The target was an Ecp2 effector protein domain-containing protein from Valsaceae; Ecp2 effectors are secreted fungal proteins. The sequence shown may be one domain of the full protein.

Target sequence: MRASSALIILTGLAFSAYAASADEYTNDNCSGDPSYPHSPSWFFGDDQITIDDTTKAVKTDATLDTWGAYSEKTDDGDCAGDYLGDLDDDCHNVDTFISGKRIKCVALNVNAMGRKH

The binder was a nanobody, a single-domain antibody.

Starting design: QVQLQESGGGLVQPGGSLRLSCAASGFSISIYDMGWFRQAPGKEREFVAASFSFYDVTNYADSVKGRFTISTDNAKNTVYLQMNSLNSGDTAVYYCAAKQRNIDPGKPRKSKIYWGQGTQVTVSS

Modelled complex:
């Protein structure tokens, strides 16, 4: 059962140091309000976010994990295809990140650097 | 097959303490997010505490900070919740939860949460 329905009460202050977001924009500089904000909570938030076909940029932020970019998405909402690389805390154009490939999905991965806090 | 089995629930007086255990099998807790959630009658299941041993990090709901401590014993593949200074608001069924993390970016995995059966904690005034 997905935890994203209004059936789970999260105490937001307890999650602030372990935050992640991936916001989609129909402009290429992440200005204004996102068309699709995504702020997955630790357990119940989706850690794989499919990118809408109208999206031009995604703004990613993560305190501990790393967002990875992927070239394909499935109808079930999973990331697929080629791993295109990591997305730092910045605005990323989904069409120019890797020449010839579009970012169609982003997923939270354990930090490849193995850093501990 | 992934299995989680909670134990240690019971009846306790206000101000008392309990320690819950969650024995995991079918996976290593060191590479999963491990958490405790609770559900009181007529209420939504709510987050209590979580741990990710790989990062050596923990988080707590504000309502339990300073009173509850999550811990892990990787050798026993077991997660604990030490609950101190209990009050009537802590009465609930407590669930252990596990969520697999994506370690290899080339092989992303479906996000799936595994749940235990729950253990009842009752704080009677």
């Amino acid at each position: 059962m997905r935890a994203s329905s209004a059936l789970i009460i999260l105490t937001g202050l307890a999650f602030s140091a372990y935050a992640a977001s991936a916001d989609e924009y129909t402009n290429d500089n992440c200005s204004g309000d996102p068309s699709y904000p995504h702020s997955p909570s630790w357990f119940f938030g989706d850690d794989q976010i499919t990118i809408d076909d109208t999206t031009k940029a995604v703004k990613t932020d993560a305190t501990l994990d790393t967002w990875g970019a992927y070239s394909e998405k499935t109808d079930d909402g999973d990331c697929a295809g080629d791993y295109l690389g990591d997305l730092d805390d910045d605005c990323h154009n989904v069409d120019t990140f890797i020449s010839g490939k579009r970012i169609k999905c982003v997923a939270l991965n354990v930090n490849a650097m193995g850093r501990k806090h | 097959q992934v299995q989680l089995q909670e134990s240690g629930g019971g009846l306790v007086q206000p101000g008392g303490s309990l320690r819950l255990s969650c024995a995991a099998s079918g996976f290593s807790i060191s590479i999963y997010d491990m958490g405790w959630f609770r559900q009181a009658p007529g209420k939504e299941r709510e987050f209590v505490a979580a741990s990710f041993s790989f990062y050596d990090v923990t988080n707590y709901a504000d309502s339990v900070k300073g009173r509850f401590t999550i811990s892990t014993d990787n050798a026993k593949n077991t997660v604990y919740l030490q609950m101190n200074s209990l009050n009537s608001g802590d009465t609930a069924v407590y669930y252990c939860a596990a969520k697999q993390r994506n370690i290899d970016p080339g092989k992303p995995r479906k996000s799936k949460i595994y749940w235990g059966q729950g253990t009842q904690v009752t704080v009677s005034s």

Residues in both chains were numbered sequentially along the sequences shown, not by an antibody scheme. All structures and all effects on binding described here were computed; none was measured.

In the starting model, the nanobody sat over target strands and loops with all of its CDRs and part of its framework. Asp33 in CDR1 hydrogen-bonded to target Trp42 and lay against target Trp42 and Phe43, a patch also met by binder Ala50, Phe37 and Ala97. In CDR2, Tyr55 reached target Tyr18, Leu64, Asp65, Val110 and Asn111, while Phe52 and Phe54 touched target Val110. In CDR3, Arg101 formed a salt bridge with target Asp65 and a hydrogen bond with target Tyr18. Asn102 paired backbone to backbone with target Val110, Pro108 lay on target Tyr70 and Cys79, and Lys110 formed a salt bridge with target Asp78.

Each variant below carried one change and was compared with the template, meaning the best design up to that point.

## Variant 1: position 33

Leucine in place of Asp33, in CDR1, was favored by the calculation and became the template. Asp33 had hydrogen-bonded to target Trp42 while lying against target Trp42 and Phe43. Leu33 gave up the hydrogen bond but kept both aromatic neighbors. Elsewhere, binder Arg101 gained a salt bridge with target Asp47. A likely reason is that a greasy side chain suits this aromatic patch better than a charged one.

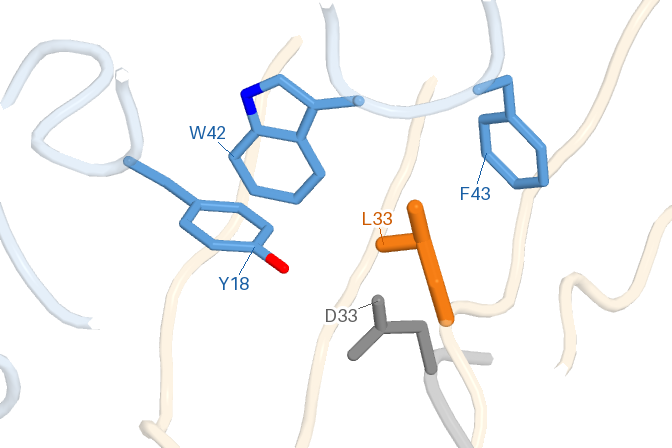
Close-up of leucine in place of Asp33, with the old side chain in gray, the new one in orange and target residues Tyr18, Trp42 and Phe43 in blue. Dashes in these pictures mark polar contacts in a single prediction; the text follows the consensus of the predictions, so the two can differ.

## Variant 2: position 108

Leucine in place of Pro108, in CDR3, was also favored by the calculation, and the template now carried Leu33 and Leu108. Pro108 had rested on target Tyr70; Leu108 touched target Tyr70, Cys79 and Ala107. Some contacts were lost nearby, including a hydrogen bond between binder Asn102 and target Asn109. The broader nonpolar contact made by leucine probably outweighed them.

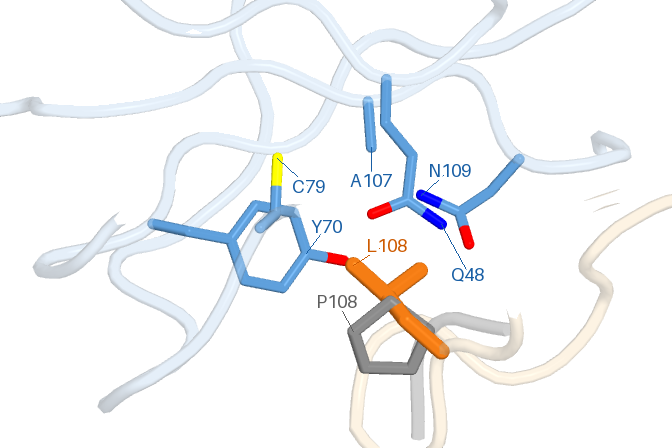
Close-up of leucine in place of Pro108, with target residues Gln48, Tyr70, Cys79, Ala107 and Asn109.

## Variant 3: position 50

Proline in place of Ala50, in CDR2, was strongly disfavored by the calculation, so the template stood. Ala50 had sat against target Trp42 and Phe43. Pro50 kept Trp42, lost Phe43 and met target Phe15 instead, and the whole binder settled differently on the target. Binder Phe52 and Phe54 lost their contacts with target Val110 and Ala112, respectively, and Tyr55 lost target Tyr18. Proline's rigid ring may not be compatible with the original placement of this loop.

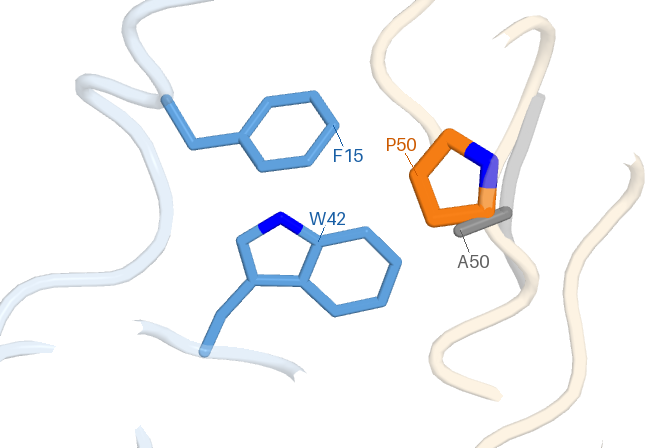
Close-up of proline in place of Ala50, with the old binder laid onto the new pose and target residues Phe15 and Trp42 drawn.

## Variant 4: position 59

Leucine in place of Asn59, at the end of CDR2, was disfavored by the calculation and was not kept. Asn59 had touched target Trp42. Leu59 held that contact and added target Ala14 and Phe15, while binder Phe52 lost target Tyr18. The contacts do not account for the result: the new side chain gained nonpolar neighbors, yet the prediction was worse.

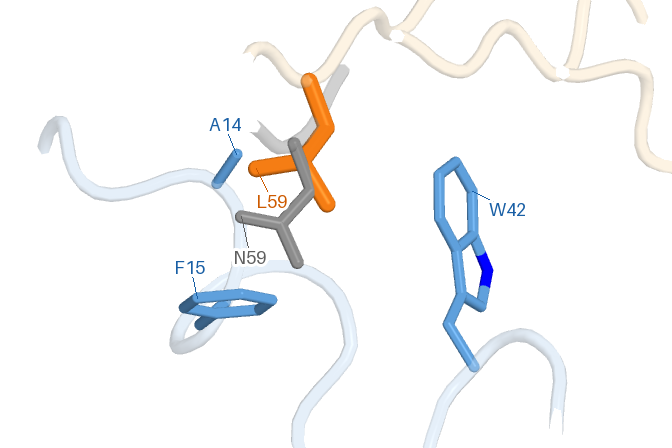
Close-up of leucine in place of Asn59, with target residues Ala14, Phe15 and Trp42.

## Variant 5: position 101

Glycine in place of Arg101, in CDR3, was disfavored by the calculation by a large margin, leaving the template unchanged. Arg101 had formed salt bridges with target Asp47 and Asp65, hydrogen-bonded to target Tyr18 and lain along target Val110. Gly101 kept only a faint touch on Val110. The loss of a positive charge facing two acidic residues is the likely main cause.

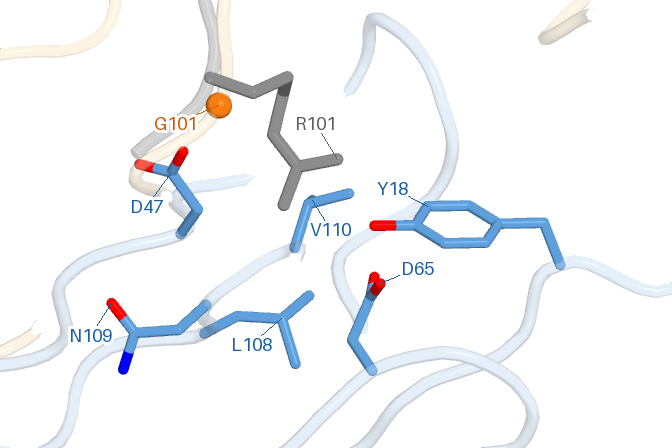
Close-up of glycine in place of Arg101, with target residues Tyr18, Asp47, Asp65, Leu108, Asn109 and Val110.

## Variant 6: position 33 again

Aspartate in place of Leu33 put the starting residue back, now alongside Leu108. The calculation disfavored it, and Leu33 stayed in the template. Asp33 regained its hydrogen bond to target Trp42 and still lay against target Trp42 and Phe43, but binder Tyr55 and Val57 both lost target Tyr18. As in the first variant, the hydrogen bond seems not to repay placing a charge against aromatic rings.

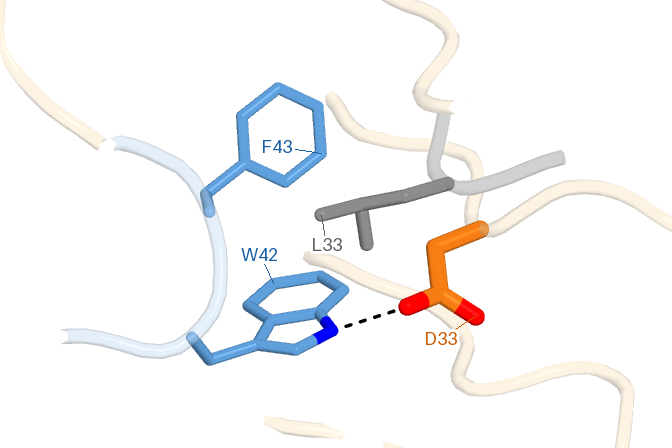
Close-up of aspartate in place of Leu33, with target residues Trp42 and Phe43.

## Variant 7: position 111

Asparagine in place of Ser111, late in CDR3, was rated neutral by the calculation, and the template was kept. Ser111 had hydrogen-bonded to target Asp47, and Asn111 did the same. The only listed loss was a hydrogen bond from binder Lys99 to the backbone of target Trp42. Both side chains are small to medium in size, polar and uncharged, which probably explains why they were interchangeable here.

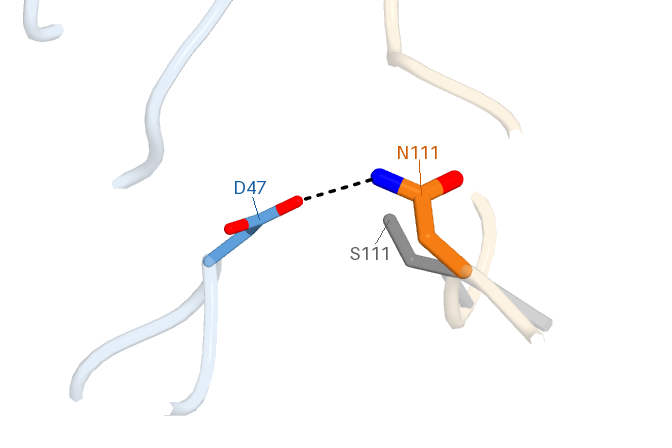
Close-up of asparagine in place of Ser111, with target residue Asp47.

## Variant 8: position 35

Leucine in place of Gly35, in CDR1, was disfavored by the calculation and was dropped. Gly35 had only grazed target Phe43, whereas Leu35 made firm contact with it. In exchange, binder Ala97 lost that same Phe43, Val57 lost target Tyr18, and Lys99 lost its hydrogen bond to the backbone of target Trp42. The added bulk may have displaced neighbors that were already using the patch.

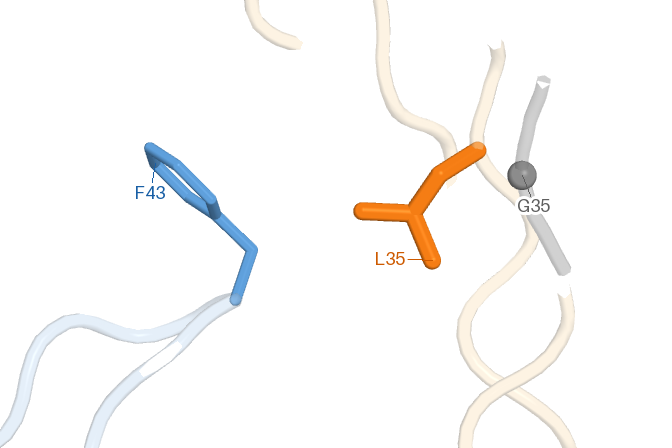
Close-up of leucine in place of Gly35, with target residue Phe43.

## Variant 9: position 55

Phenylalanine in place of Tyr55, in CDR2, was strongly disfavored by the calculation; the template kept its tyrosine. Tyr55 had touched target Tyr18, Leu64 and Asp65, and had hydrogen-bonded to Asp65 and to the backbone of target Leu64 and Asn111. Phe55 still lay against Tyr18 and Leu64, but every one of those hydrogen bonds was gone. The two side chains differ only by a hydroxyl group, so its polar role was probably important.

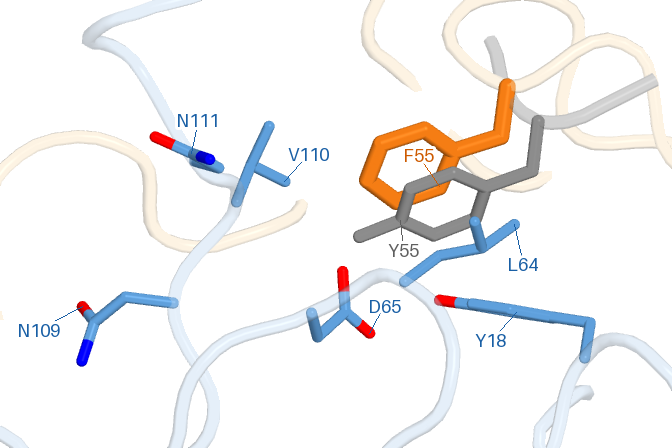
Close-up of phenylalanine in place of Tyr55, with target residues Tyr18, Leu64, Asp65, Asn109, Val110 and Asn111.

## Variant 10: position 55 again

Isoleucine in place of Tyr55 was likewise disfavored by a large margin, and the template did not change. Ile55 lost the tyrosine's hydrogen bonds and its contacts with target Tyr18, Leu64 and Asp65, keeping only slight touches on target Val110 and Asn111. The binder also shifted on the target, and Phe52 and Val57 lost Tyr18. Isoleucine offers neither an aromatic ring nor a polar group, which fits the result.

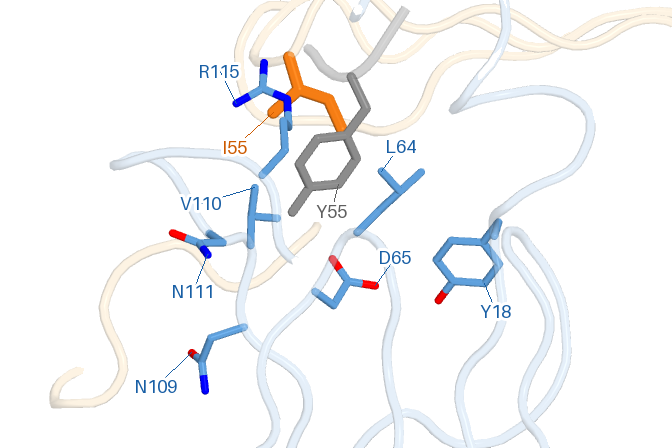
Close-up of isoleucine in place of Tyr55, with target residues Tyr18, Leu64, Asp65, Asn109, Val110, Asn111 and Arg115.

## Variant 11: a charge at position 55

Arginine in place of Tyr55 was strongly disfavored by the calculation and was not carried forward. Arg55 only skimmed target Leu64 and Val110, and although target Asp65 lay in this region, no salt bridge to it appeared. The tyrosine's hydrogen bonds were lost, and binder Phe52 came away from target Tyr18. A positive charge evidently did not replace what the tyrosine had supplied in this model.

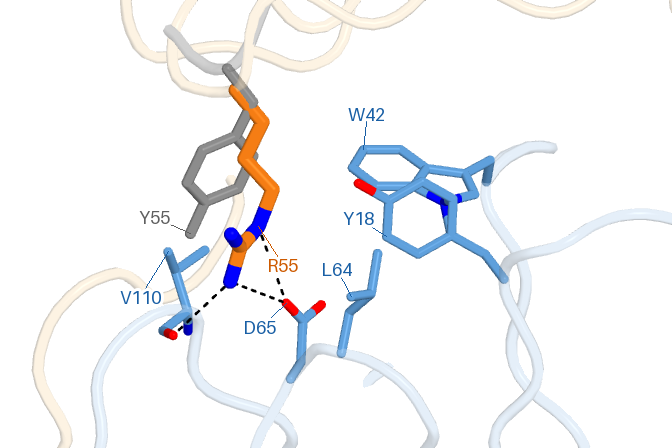
Close-up of arginine in place of Tyr55, with the old binder laid onto the new pose and target residues Tyr18, Trp42, Leu64, Asp65 and Val110 drawn.

## Variant 12: position 103

Phenylalanine in place of Ile103, in CDR3, was favored by the calculation, and the template now carried Leu33, Leu108 and Phe103. Ile103 had rested on target Val110, and Phe103 rested on the same residue, with no other listed contact changing. The contacts therefore do not explain the gain, though the larger aromatic side chain may cover this nonpolar spot more fully.

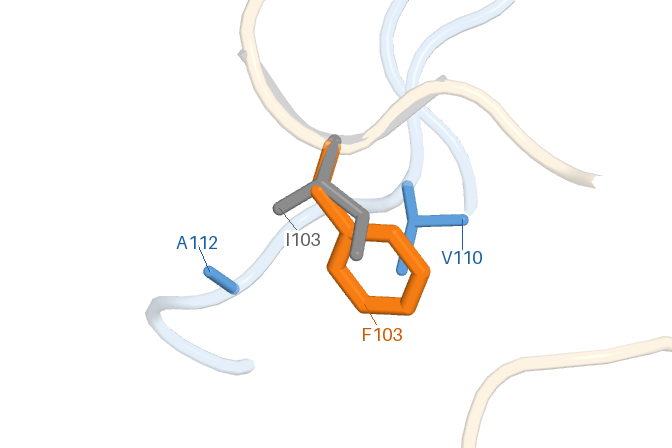
Close-up of phenylalanine in place of Ile103, with target residues Val110 and Ala112.

## Variant 13: position 54

Tyrosine in place of Phe54, in CDR2, made no clear difference in the calculation, so Phe54 remained. Phe54 had lain against target Val110 and Ala112. Tyr54 kept Val110 and gave up its contact with the Ala112 side, but its side chain hydrogen-bonded to the backbone of target Asn111 and Ala112. The polar gain and the nonpolar loss may roughly have cancelled.

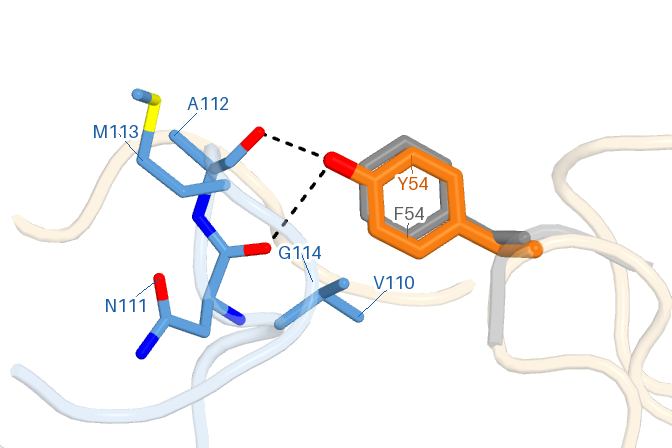
Close-up of tyrosine in place of Phe54, with target residues Val110, Asn111, Ala112, Met113 and Gly114.

## Variant 14: arginine at position 55, with Phe103 present

Arginine in place of Tyr55 was tried again on the newer template. It was again disfavored by the calculation, though less severely than before, and was not kept. This time Arg55 formed a salt bridge with target Asp65, touched target Tyr18 and Leu64, and hydrogen-bonded to the backbone of target Leu64 and Val110. Even so, binder Phe54 lost target Ala112, and Phe37 and Ala97 lost target Phe43. Matching the acidic residue with a charge was apparently not enough to equal tyrosine.

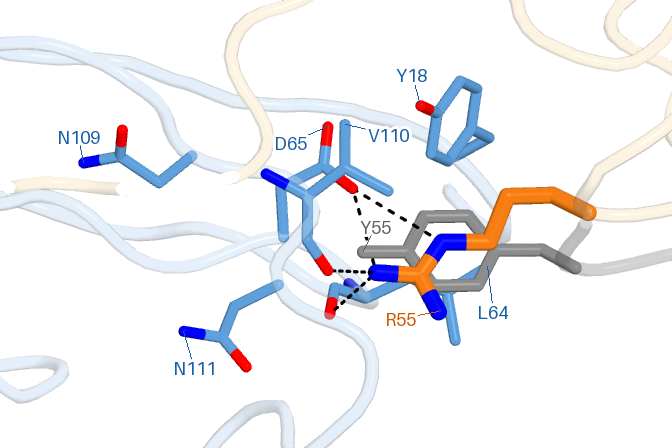
Close-up of arginine in place of Tyr55 on the template with Phe103, with target residues Tyr18, Leu64, Asp65, Asn109, Val110 and Asn111.

## Variant 15: no side chain at position 55

Glycine in place of Tyr55 was disfavored by the calculation by a wide margin, and the template held. Gly55 made no lasting contact with the target, so everything the tyrosine had provided was lost. Binder Val57 also lost target Tyr18, and Ala50 lost target Phe43. The simplest inference is that this position needs a substantial side chain.

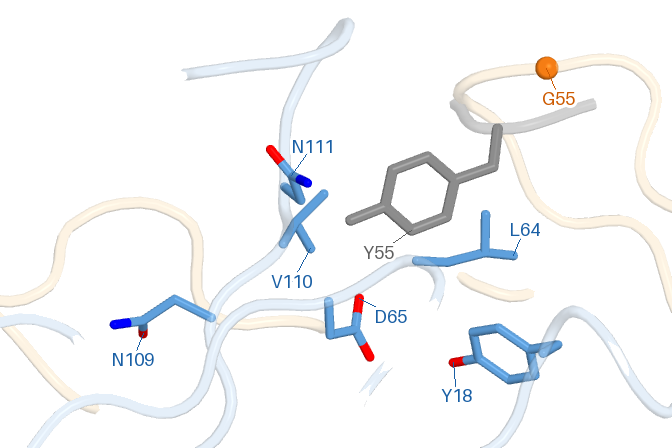
Close-up of glycine in place of Tyr55, with target residues Tyr18, Leu64, Asp65, Asn109, Val110 and Asn111.

## Variant 16: position 102

Phenylalanine in place of Asn102, in CDR3, was disfavored by the calculation and was set aside. The backbone pairing with target Val110 survived, as it can with any side chain that leaves the loop in place. What disappeared was the salt bridge between neighboring binder Arg101 and target Asp47. That loss may account for the poorer prediction.

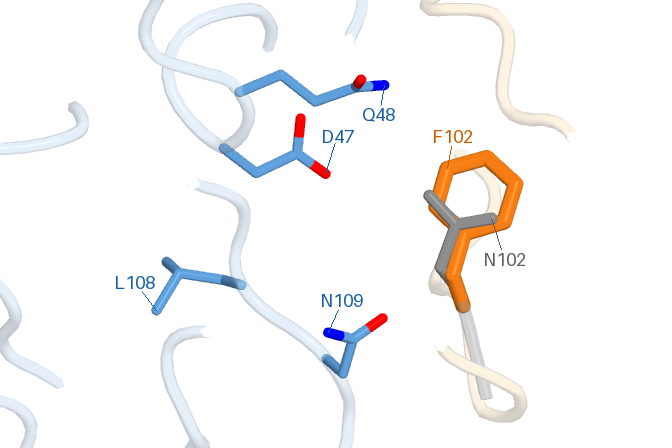
Close-up of phenylalanine in place of Asn102, with target residues Asp47, Gln48, Leu108 and Asn109.

## Variant 17: position 50 again

Asparagine in place of Ala50 was disfavored by the calculation, and alanine stayed in the template. Asn50 touched the same target residues as Ala50, Trp42 and Phe43. Nearby, however, binder Arg101 lost its hydrogen bond to target Tyr18, and Val57 lost its contact with that residue. A larger, polar side chain may fit poorly between the binder and this aromatic patch.

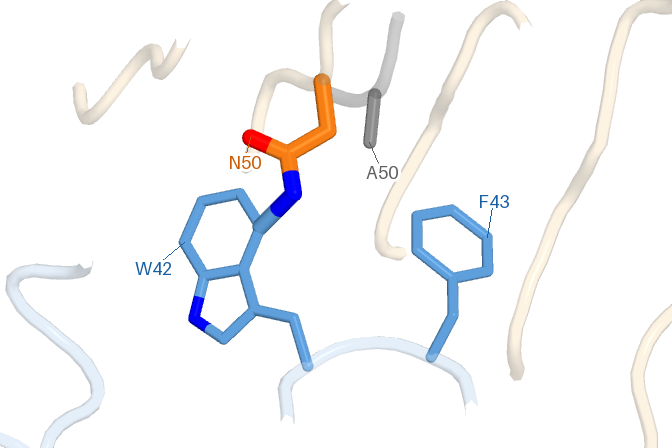
Close-up of asparagine in place of Ala50, with target residues Trp42 and Phe43.

## Variant 18: position 111 again

Arginine in place of Ser111 was disfavored by the calculation, and the template kept its serine. Ser111 had hydrogen-bonded to target Asp47. Arg111 instead formed salt bridges with target Asp46 and Asp78, lay on target Gln48 and hydrogen-bonded to the backbone of target Asp76. Meanwhile, binder Tyr55 and Val57 lost target Tyr18, and Phe37 lost target Phe43. The new charge pairs apparently did not make up for changes elsewhere, though the contacts do not show why.

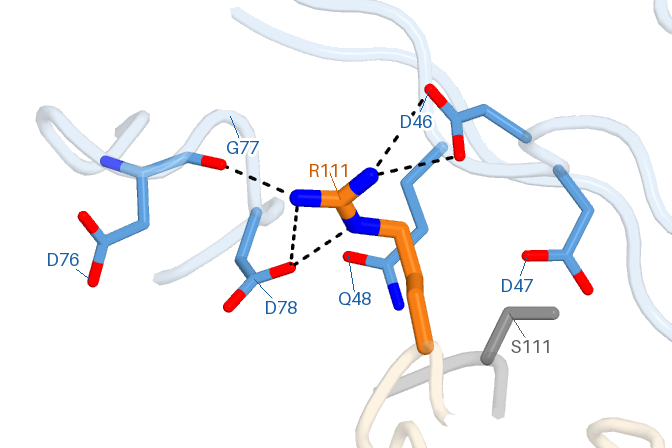
Close-up of arginine in place of Ser111, with target residues Asp46, Asp47, Gln48, Asp76, Gly77 and Asp78.

## The best design

The best design was the template left after the last variant. It differed from the start by Leu33, Phe103 and Leu108, and the calculation favored it strongly over the starting design.

Final design: QVQLQESGGGLVQPGGSLRLSCAASGFSISIYLMGWFRQAPGKEREFVAASFSFYDVTNYADSVKGRFTISTDNAKNTVYLQMNSLNSGDTAVYYCAAKQRNFDPGKLRKSKIYWGQGTQVTVSS

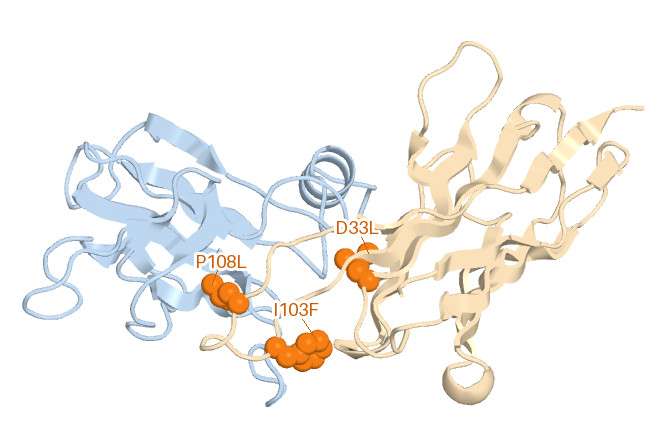
The whole final complex, with the target in pale blue, the binder in pale orange and the side chains that differ from the start shown as orange spheres.

## What this target wants from a binder

The predictions favor a nonpolar side chain at position 33, facing target Trp42 and Phe43. Leucine was preferred to aspartate in both directions of the exchange, despite aspartate's hydrogen bond. Around the same patch, they favor keeping alanine at position 50 and glycine at position 35, since the larger replacements tried there were disfavored. Asn59 is also best kept on present evidence, although only leucine was tested against it.

Position 55 calls for tyrosine. Phenylalanine kept part of the nonpolar contact without the hydrogen bonds, arginine at best offered charge and hydrogen bonds without the aromatic ring, and isoleucine and glycine offered little; all were disfavored. A side chain that is both aromatic and able to hydrogen-bond appears to suit target Tyr18, Leu64, Asp65 and Asn111.

In CDR3, the predictions favor a positive charge at position 101, facing target Asp47 and Asp65, though only glycine was tested as a replacement. They favor leucine over proline at position 108, against target Tyr70, Cys79 and Ala107, and phenylalanine over isoleucine at position 103, near target Val110, though the reason for that last preference remains open. Asn102 was preferred to phenylalanine beside the key arginine.

Positions 54 and 111 look more tolerant. Phenylalanine and tyrosine were about equal at 54, as were serine and asparagine at 111, but arginine at 111 was disfavored. The target's acidic residues therefore do not reward a positive charge everywhere. The changes to avoid are those that place a charge against the Trp42 and Phe43 patch, add bulk where the binder is already close, or remove the anchoring side chains of Tyr55 and Arg101.